Substitutions in a Helical Minibinder Against an SMI1/KNR4 Family Protein

A phenylalanine on a β-strand, surrounded by other hydrophobic side chains and bordered by loops, marks the binding site on this SMI1/KNR4 family protein from a Bacteroidia bacterium. All structures and outcomes described here are model predictions, untested by experiment.

Target: MKNKIEHKNVILKKFKERNKPYENWQTYNNQINTVLFDKENREIKRKDIINLAKDEFPLLECSLPNDNYFLMTTEKVYSYFMHYLQQGDYHTLEGFHPSTYFFKHPSLGNNTELYALQYQNKSLLFYEIDSGDPGYCAQDFFRIILGRTGITISLKNQ

Starting binder: SREQIKEIIEELEGKIEDTEKEIEYVRNGGGGLSEEQREKTVEELESSKEYFEQLRDIFKKAL

Here is the predicted structure of the unmutated complex.
Amino acid sequence: MKNKIEHKNVILKKFKERNKPYENWQTYNNQINTVLFDKENREIKRKDIINLAKDEFPLLECSLPNDNYFLMTTEKVYSYFMHYLQQGDYHTLEGFHPSTYFFKHPSLGNNTELYALQYQNKSLLFYEIDSGDPGYCAQDFFRIILGRTGITISLKNQ
Amino acid sequence: SREQIKEIIEELEGKIEDTEKEIEYVRNGGGGLSEEQREKTVEELESSKEYFEQLRDIFKKAL
């Protein structure tokens, strides 16, 4: 129990050592829908669709105008994409699906990107996030949480 | 919009069909691959097909 908030603090410390401050994050259109949970008292924006466990702490969220929503917590990844809610644990995550590069969703435009995570059971979790620094920063959270220096698990993603 | 969703579904169905044709081509000895190379290529193509299928299914639910 006590180690869960310490777990978040360790993840955040490693993240801040590797990444620019949130106020310096850039997106392709200078609009940012992504929020970093570096303060303890902020709640997630979509409690209407996601109910966090007692010791589950948010790390990063992206609430898009098209109602798509992405959330990383200390325990899970959540995505509400095209009104379809998916979630997955980190310990069964294999990596990013390589076909992420080959599909450009026409309705996303140039301001967001679509990613797919592949799990051990071959299921895919699709999520949409701001282009630019938010997308990179989410990837770095995955690297930190999984304890790897790069997400090289079957990825061609740069 | 509903029209944009339909266009996306059509594009994904085309990608699925193209991937299926590529799988059959490779399985029938296309490209002169060794048996090991052929198995790996088919595995990668099946994975790509599954990506497009799962994404297509999400968009179909949104209609």

The binder has 63 residues, and every residue named with a higher number belongs to the target, including that phenylalanine, F126. The binder's second helix lies across the site, placing Y51, Q54, L55 and I58 against F126, while its first helix meets M82, F103, H105 and P106. Each trial modifies the running best, initially the starting binder, and is compared with it.

Trial 1. E11D/S47N/L55W/I58V scores far below the starting design and yields no reliable model of the complex. L55 ordinarily sits among F81, F103, L114 and F126, where tryptophan may be too large. Valine also shortens the neighboring contact at 58, and asparagine replaces a serine that hydrogen-bonds to H97, so the cause may be shared.

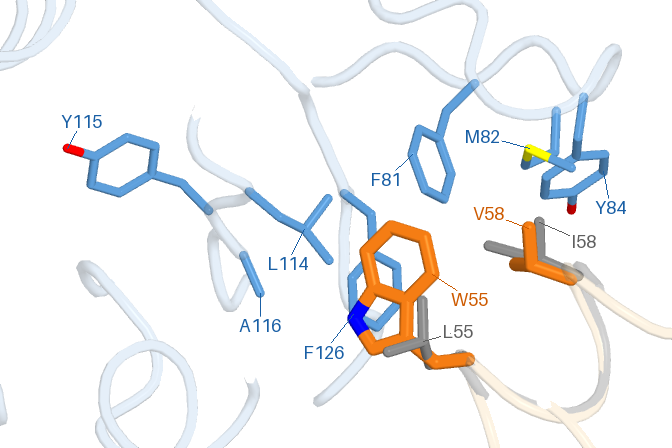
L55W and I58V, overlaid on the earlier pose near F81, L114 and F126, with old side chains gray, new ones orange and target residues blue. Dashes in these pictures mark polar contacts in a single prediction; only those that persist from model to model count as bonds in the text.

Trial 2. I8V/E44F/S48T/E50D is predicted to strengthen binding and becomes the running best. Phenylalanine at 44 reaches L155, where glutamate made no lasting contact, plausibly burying more nonpolar surface. T48 preserves the hydrogen bond to S99, V8 keeps H105 but releases P106, and D50 stays peripheral. Elsewhere, E11 settles against F103, K40 meets K156, and Q54 adds a hydrogen bond to the K122 backbone.

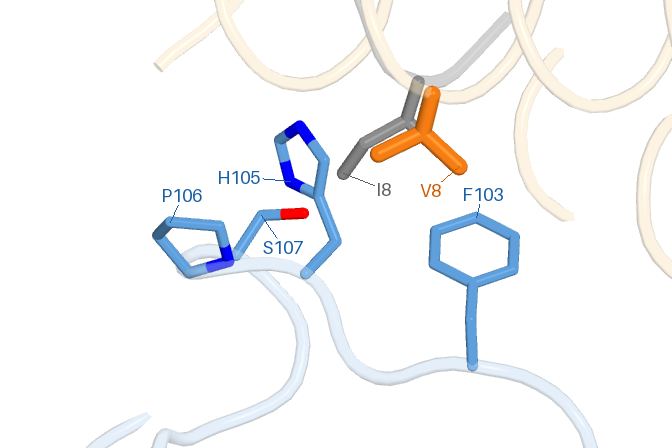
I8V beside F103, H105 and P106.

Trial 3. E43D/D50H/Y51V/F52L is expected to reduce affinity sharply. Positions 43, 50 and 52 have little contact before or after, which directs suspicion to 51. Valine still touches H97, L124 and F126 but loses the tyrosine's reach to S99 and A116. The hydrogen bonds from T48 to S99 and from Q54 to K122 also disappear.

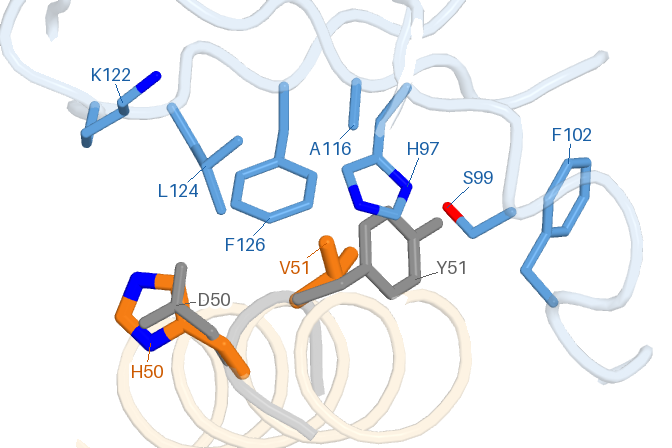
Y51V and D50H with H97, S99, A116, K122, L124 and F126.

Trial 4. E7R/E36A/L55E/I58L falls far below the running best, and its placement on the target is uncertain. Positions 7 and 36 contribute little direct contact. The likeliest liability is glutamate at 55, since burying a carboxylate among F81, L114 and F126 would cost it its surrounding water.

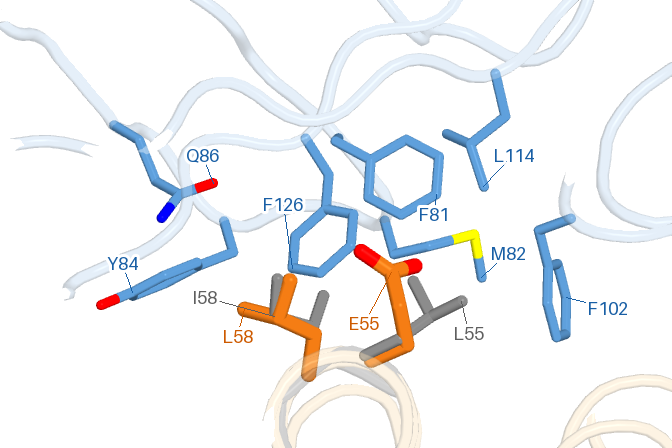
L55E and I58L superimposed on the earlier pose, near F81, M82, L114 and F126.

Trial 5. V8A/F44E/Q54E/F59Y is predicted to weaken binding greatly. Alanine at 8 loses H105, and E54 remains against L124 and F126 without the backbone hydrogen bonds to K122 and L124. Glutamate, unlike glutamine, has no side-chain NH to offer a backbone carbonyl. E44 still touches L155, while Y59 trades F81 for F103 and a hydrogen bond to H105, gains that evidently do not offset the losses.

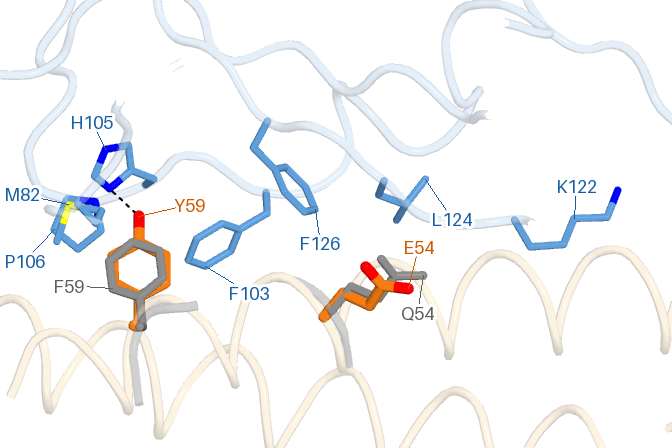
F59Y and Q54E with M82, F103, H105, K122, L124 and F126.

Trial 6. E11Q/S47A/T48L/L55Q scores far below the running best, with no dependable binding geometry. Alanine and leucine remove the hydroxyls at 47 and 48, which face their hydrogen-bond partners H97 and S99, while glutamine brings a polar amide to the hydrophobic patch at 55. Both regions probably receive unsuitable chemistry.

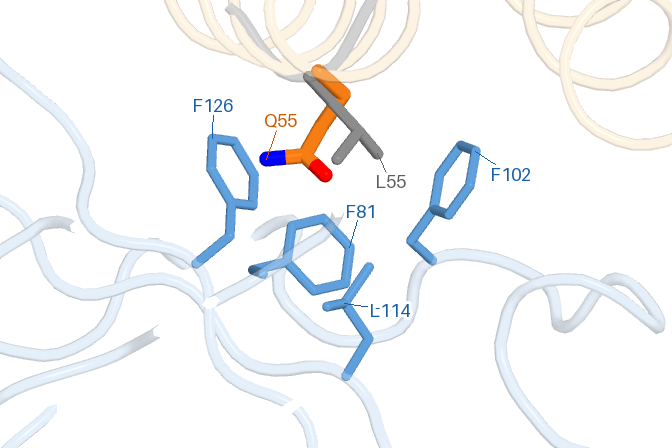
L55Q laid over the earlier pose, with F81, L114 and F126.

Trial 7. For V8Q/E11N/Y51L/I58F, expected affinity drops steeply. Q8 only grazes H105, and N11 leaves F103. Leucine at 51 gains F103 but loses A116, and phenylalanine at 58 exchanges M82 for Q86. Q54 also loses its backbone hydrogen bonds, suggesting that the reshaped side chains on either side alter how the helix is seated.

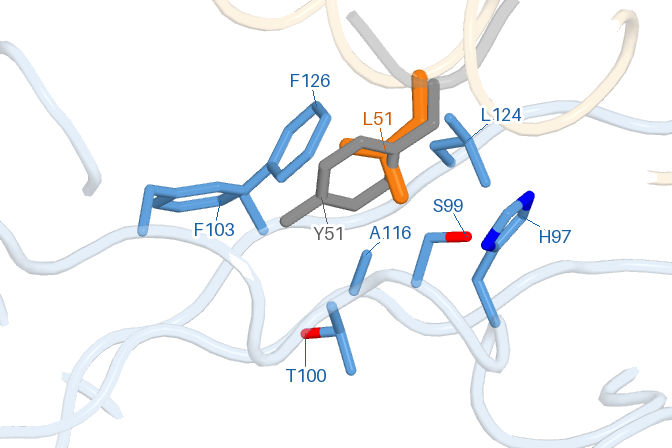
Y51L among H97, S99, F103, A116, L124 and F126.

Trial 8. L55K/I58M/F59L/K61R is predicted to weaken binding severely, and the complex cannot be modelled with confidence. Together these positions had covered F81, M82, Y84, L114 and F126. Lysine puts a positive charge where trial 4 put a negative one, consistent with a patch that accommodates neither, although the accompanying substitutions may contribute.

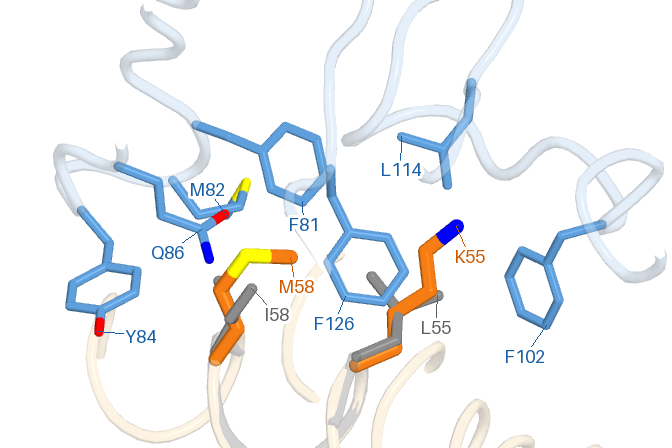
L55K and I58M overlaid on the earlier pose, with F81, M82, Y84, L114 and F126.

Trial 9. K6L/R27K/E46Y/F52Y is expected to enhance affinity, and the running best now carries these substitutions along with those of trial 2. Of the four, only Y52 engages the target, resting against F102 where phenylalanine made no stable contact. Its neighbor Y51 gains hydrogen bonds to the backbone of T100 and F103, and V8 picks up F103 as K15 lets it go. A closer fit to this loop is a plausible explanation, though no single substitution can be credited.

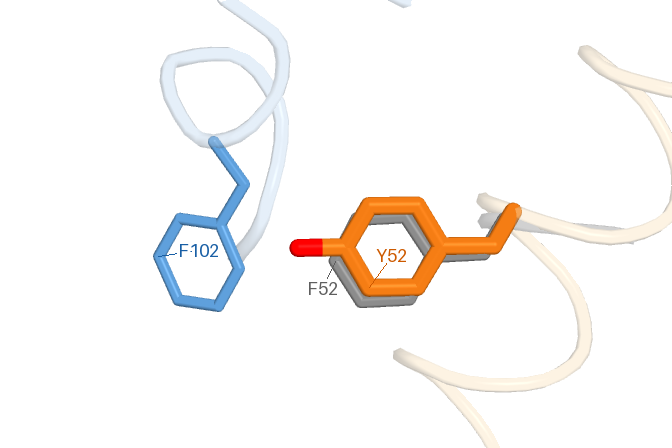
F52Y beside F102.

Trial 10. V8I/E43Q/F44W/L55Y scores far below the new running best, leaving the binding mode in doubt. Larger side chains replace V8 against F103 and H105, F44 against P98, F102 and L155, and L55 in the central patch. As with tryptophan in trial 1, an aromatic ring at 55 may crowd the space that leucine fills.

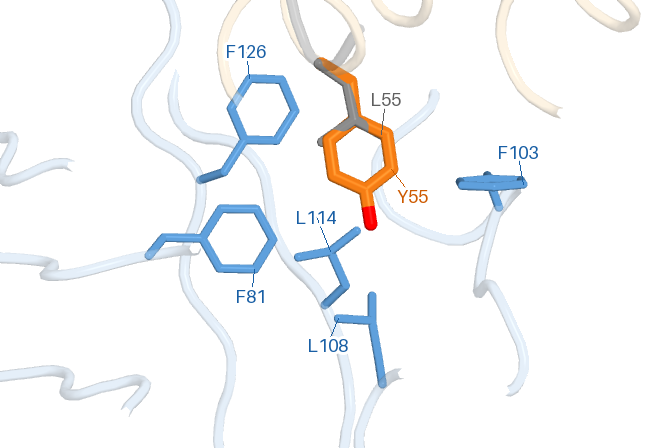
L55Y with F81, F103, L114 and F126.

Trial 11. E7K/E36Q/F44K/I58L brings a large loss of predicted affinity and no trustworthy pose, even with L55 retained. Positions 7 and 36 lie off the interface, so the other two are stronger suspects. Lysine removes the ring that lay against P98, F102 and L155, and leucine shifts the branch point of the side chain facing F81, M82, Y84 and F126.

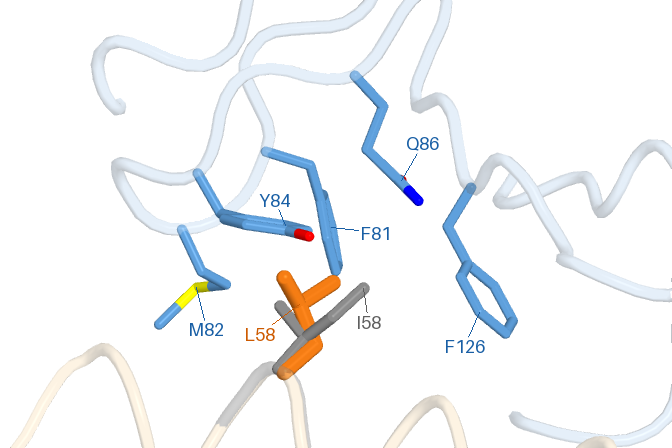
I58L superimposed on the earlier pose, with F81, M82, Y84 and F126.

Trial 12. E35D/Q37E/K40E/F59V scores about level with the running best, which is retained. Positions 35 and 37 remain clear of the target. E40 gives up K156 and N157, V59 keeps M82 but loses F81, and I5 and I58 slip off M82. That these losses cost so little suggests that the ends of the interface are relatively forgiving.

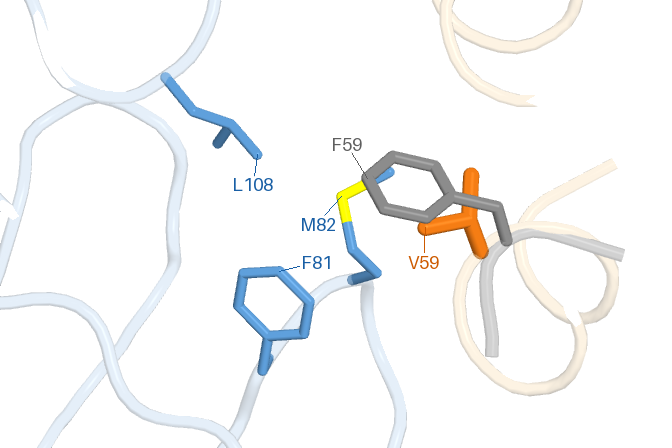
F59V near F81 and M82.

Trial 13. I5V/L12Y/E36I/D50E is predicted to weaken binding substantially. V5 scarcely reaches M82, and Y12 abandons F103 for P106 and a hydrogen bond to H105; positions 36 and 50 remain marginal. V8 loses H105, T48 loses F102, and Y51 loses its bond to T100. The bulkier residue at 12 may disturb the fit along the whole loop.

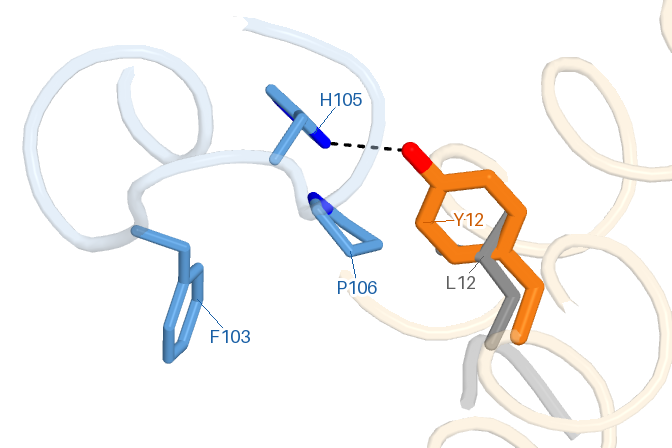
L12Y with F103, H105 and P106.

Trial 14. F44I/L55F/F59M/A62L scores far below the running best and produces no convincing complex. All four positions stay hydrophobic, so shape is the more likely problem. Phenylalanine again places a ring at 55, isoleucine removes one at 44, and leucine adds bulk where A62 lay against M82. The apparent tolerance of valine at 59 makes methionine a lesser suspect.

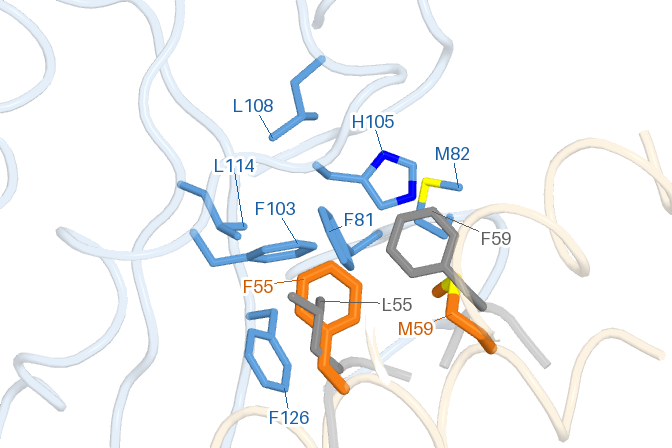
L55F and F59M with F81, M82, F103, L114 and F126.

Trial 15. V8Q/F44W/Q54R/I58F is expected to reduce affinity considerably. W44 keeps the phenylalanine's partners and adds S99, but Q8 leaves F103 and H105 for P106. Arginine at 54 retains the bond to K122 while losing the bond to L124 and contact with F126, and F58 again trades M82 for Q86. Hydrogen bonds from the S47 backbone to H97 and from Y51 to T100 also vanish, suggesting a displaced helix.

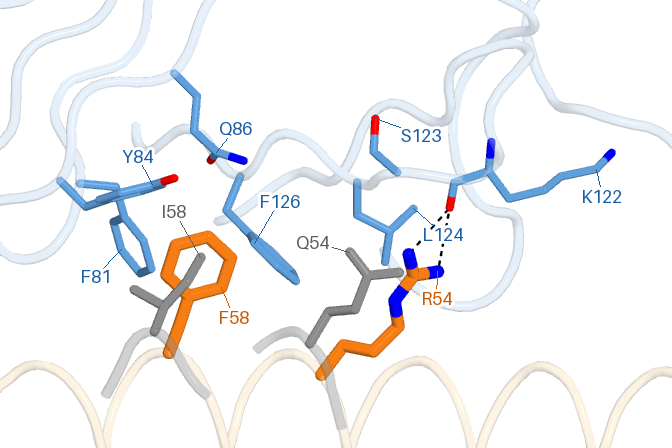
I58F and Q54R with F81, Y84, Q86, K122, L124 and F126.

Trial 16. With E7D/E36R/F44L/L55T, predicted binding is much weaker and the binder's position is unresolved. The substitutions at 7 and 36 affect no lasting contact. Threonine is shorter and more polar than leucine and probably underfills the patch at 55, while leucine at 44 offers less surface than the ring it replaces.

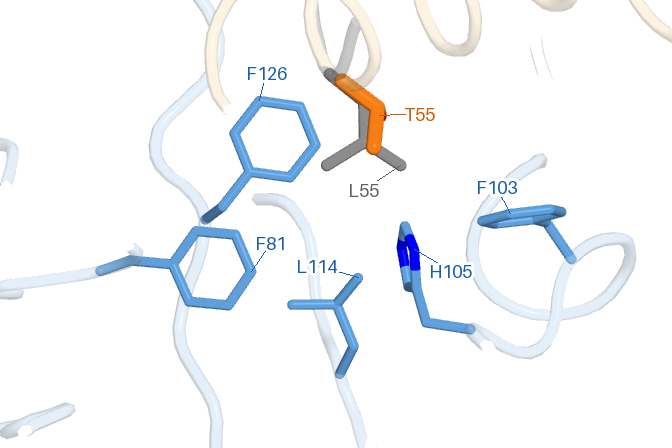
L55T with F81, F103, L114 and F126.

Trial 17. V8I/F44E/T48S/Y52F, which restores four starting residues, scores far below the running best. I8 loses H105 and only brushes F103, E44 leaves the target, S48 keeps its bond to S99 but loses F102, and F52 makes only glancing contact with F102. Y51 loses its backbone hydrogen bonds as well. These positions therefore appear to matter as a group, since the retained K6L, R27K, E46Y and E50D do not sustain the gain.

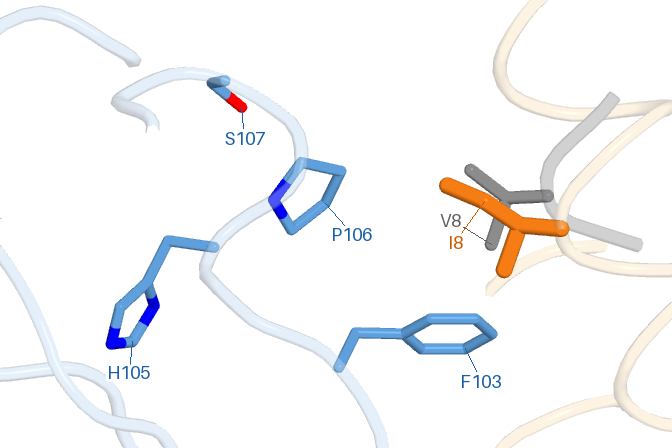
V8I beside F103, H105 and P106.

Trial 18. V8S/S47Q/Y52L/Q54Y is predicted to weaken binding greatly, and no credible pose emerges. Serine offers little nonpolar surface to F103 and H105, glutamine may be too long for the close approach to H97, and leucine removes the ring beside F102. Tyrosine is unlikely to reproduce the bonds from Q54 to the K122 and L124 backbone.

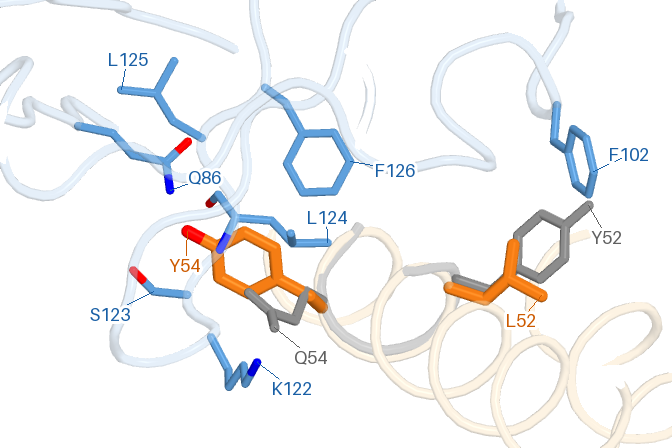
Q54Y and Y52L overlaid on the earlier pose, with F102, K122, L124 and F126.

The best design overall is that of trial 9, which combines I8V/E44F/S48T/E50D with K6L/R27K/E46Y/F52Y. It scores far above the starting binder, and its interface is modelled with confidence.

Final binder: SREQILEVIEELEGKIEDTEKEIEYVKNGGGGLSEEQREKTVEFLYSTKDYYEQLRDIFKKAL

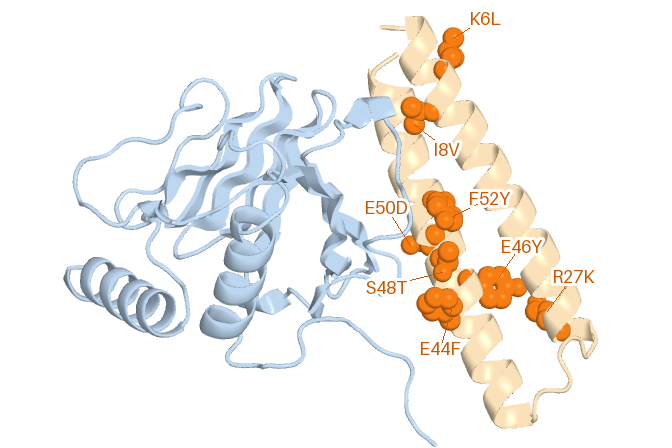
The final complex, with the target pale blue, the binder pale orange and side chains that differ from the start as orange spheres.

The predictions favor a closely fitted hydrophobic center: leucine at binder position 55 against F81, F103, L114 and F126, and isoleucine at 58 against F81, M82, Y84 and F126. Every variant that changes 55, whether to an aromatic, polar or charged residue, loses a reliable pose, and every variant that changes 58 scores far lower. Because substitutions always come in groups, these preferences remain inferences.

Around that center, the models favor side chains that combine packing with well-placed hydrogen bonds: tyrosine at 51 for the T100 and F103 backbone, glutamine at 54 for the K122 and L124 backbone, and small hydroxyl residues at 47 and 48 for H97 and S99. Phenylalanine at 44 and tyrosine at 52 extend the interface over P98, F102 and L155, while valine at 8 and leucine at 12 suit the surface around F103 and H105. Positions 40 and 59 appear more flexible. The changes to avoid are charge or extra bulk in the center, smaller aliphatic residues at 51, and new contacts at the rim that come at the expense of hydrogen bonds to the target's backbone.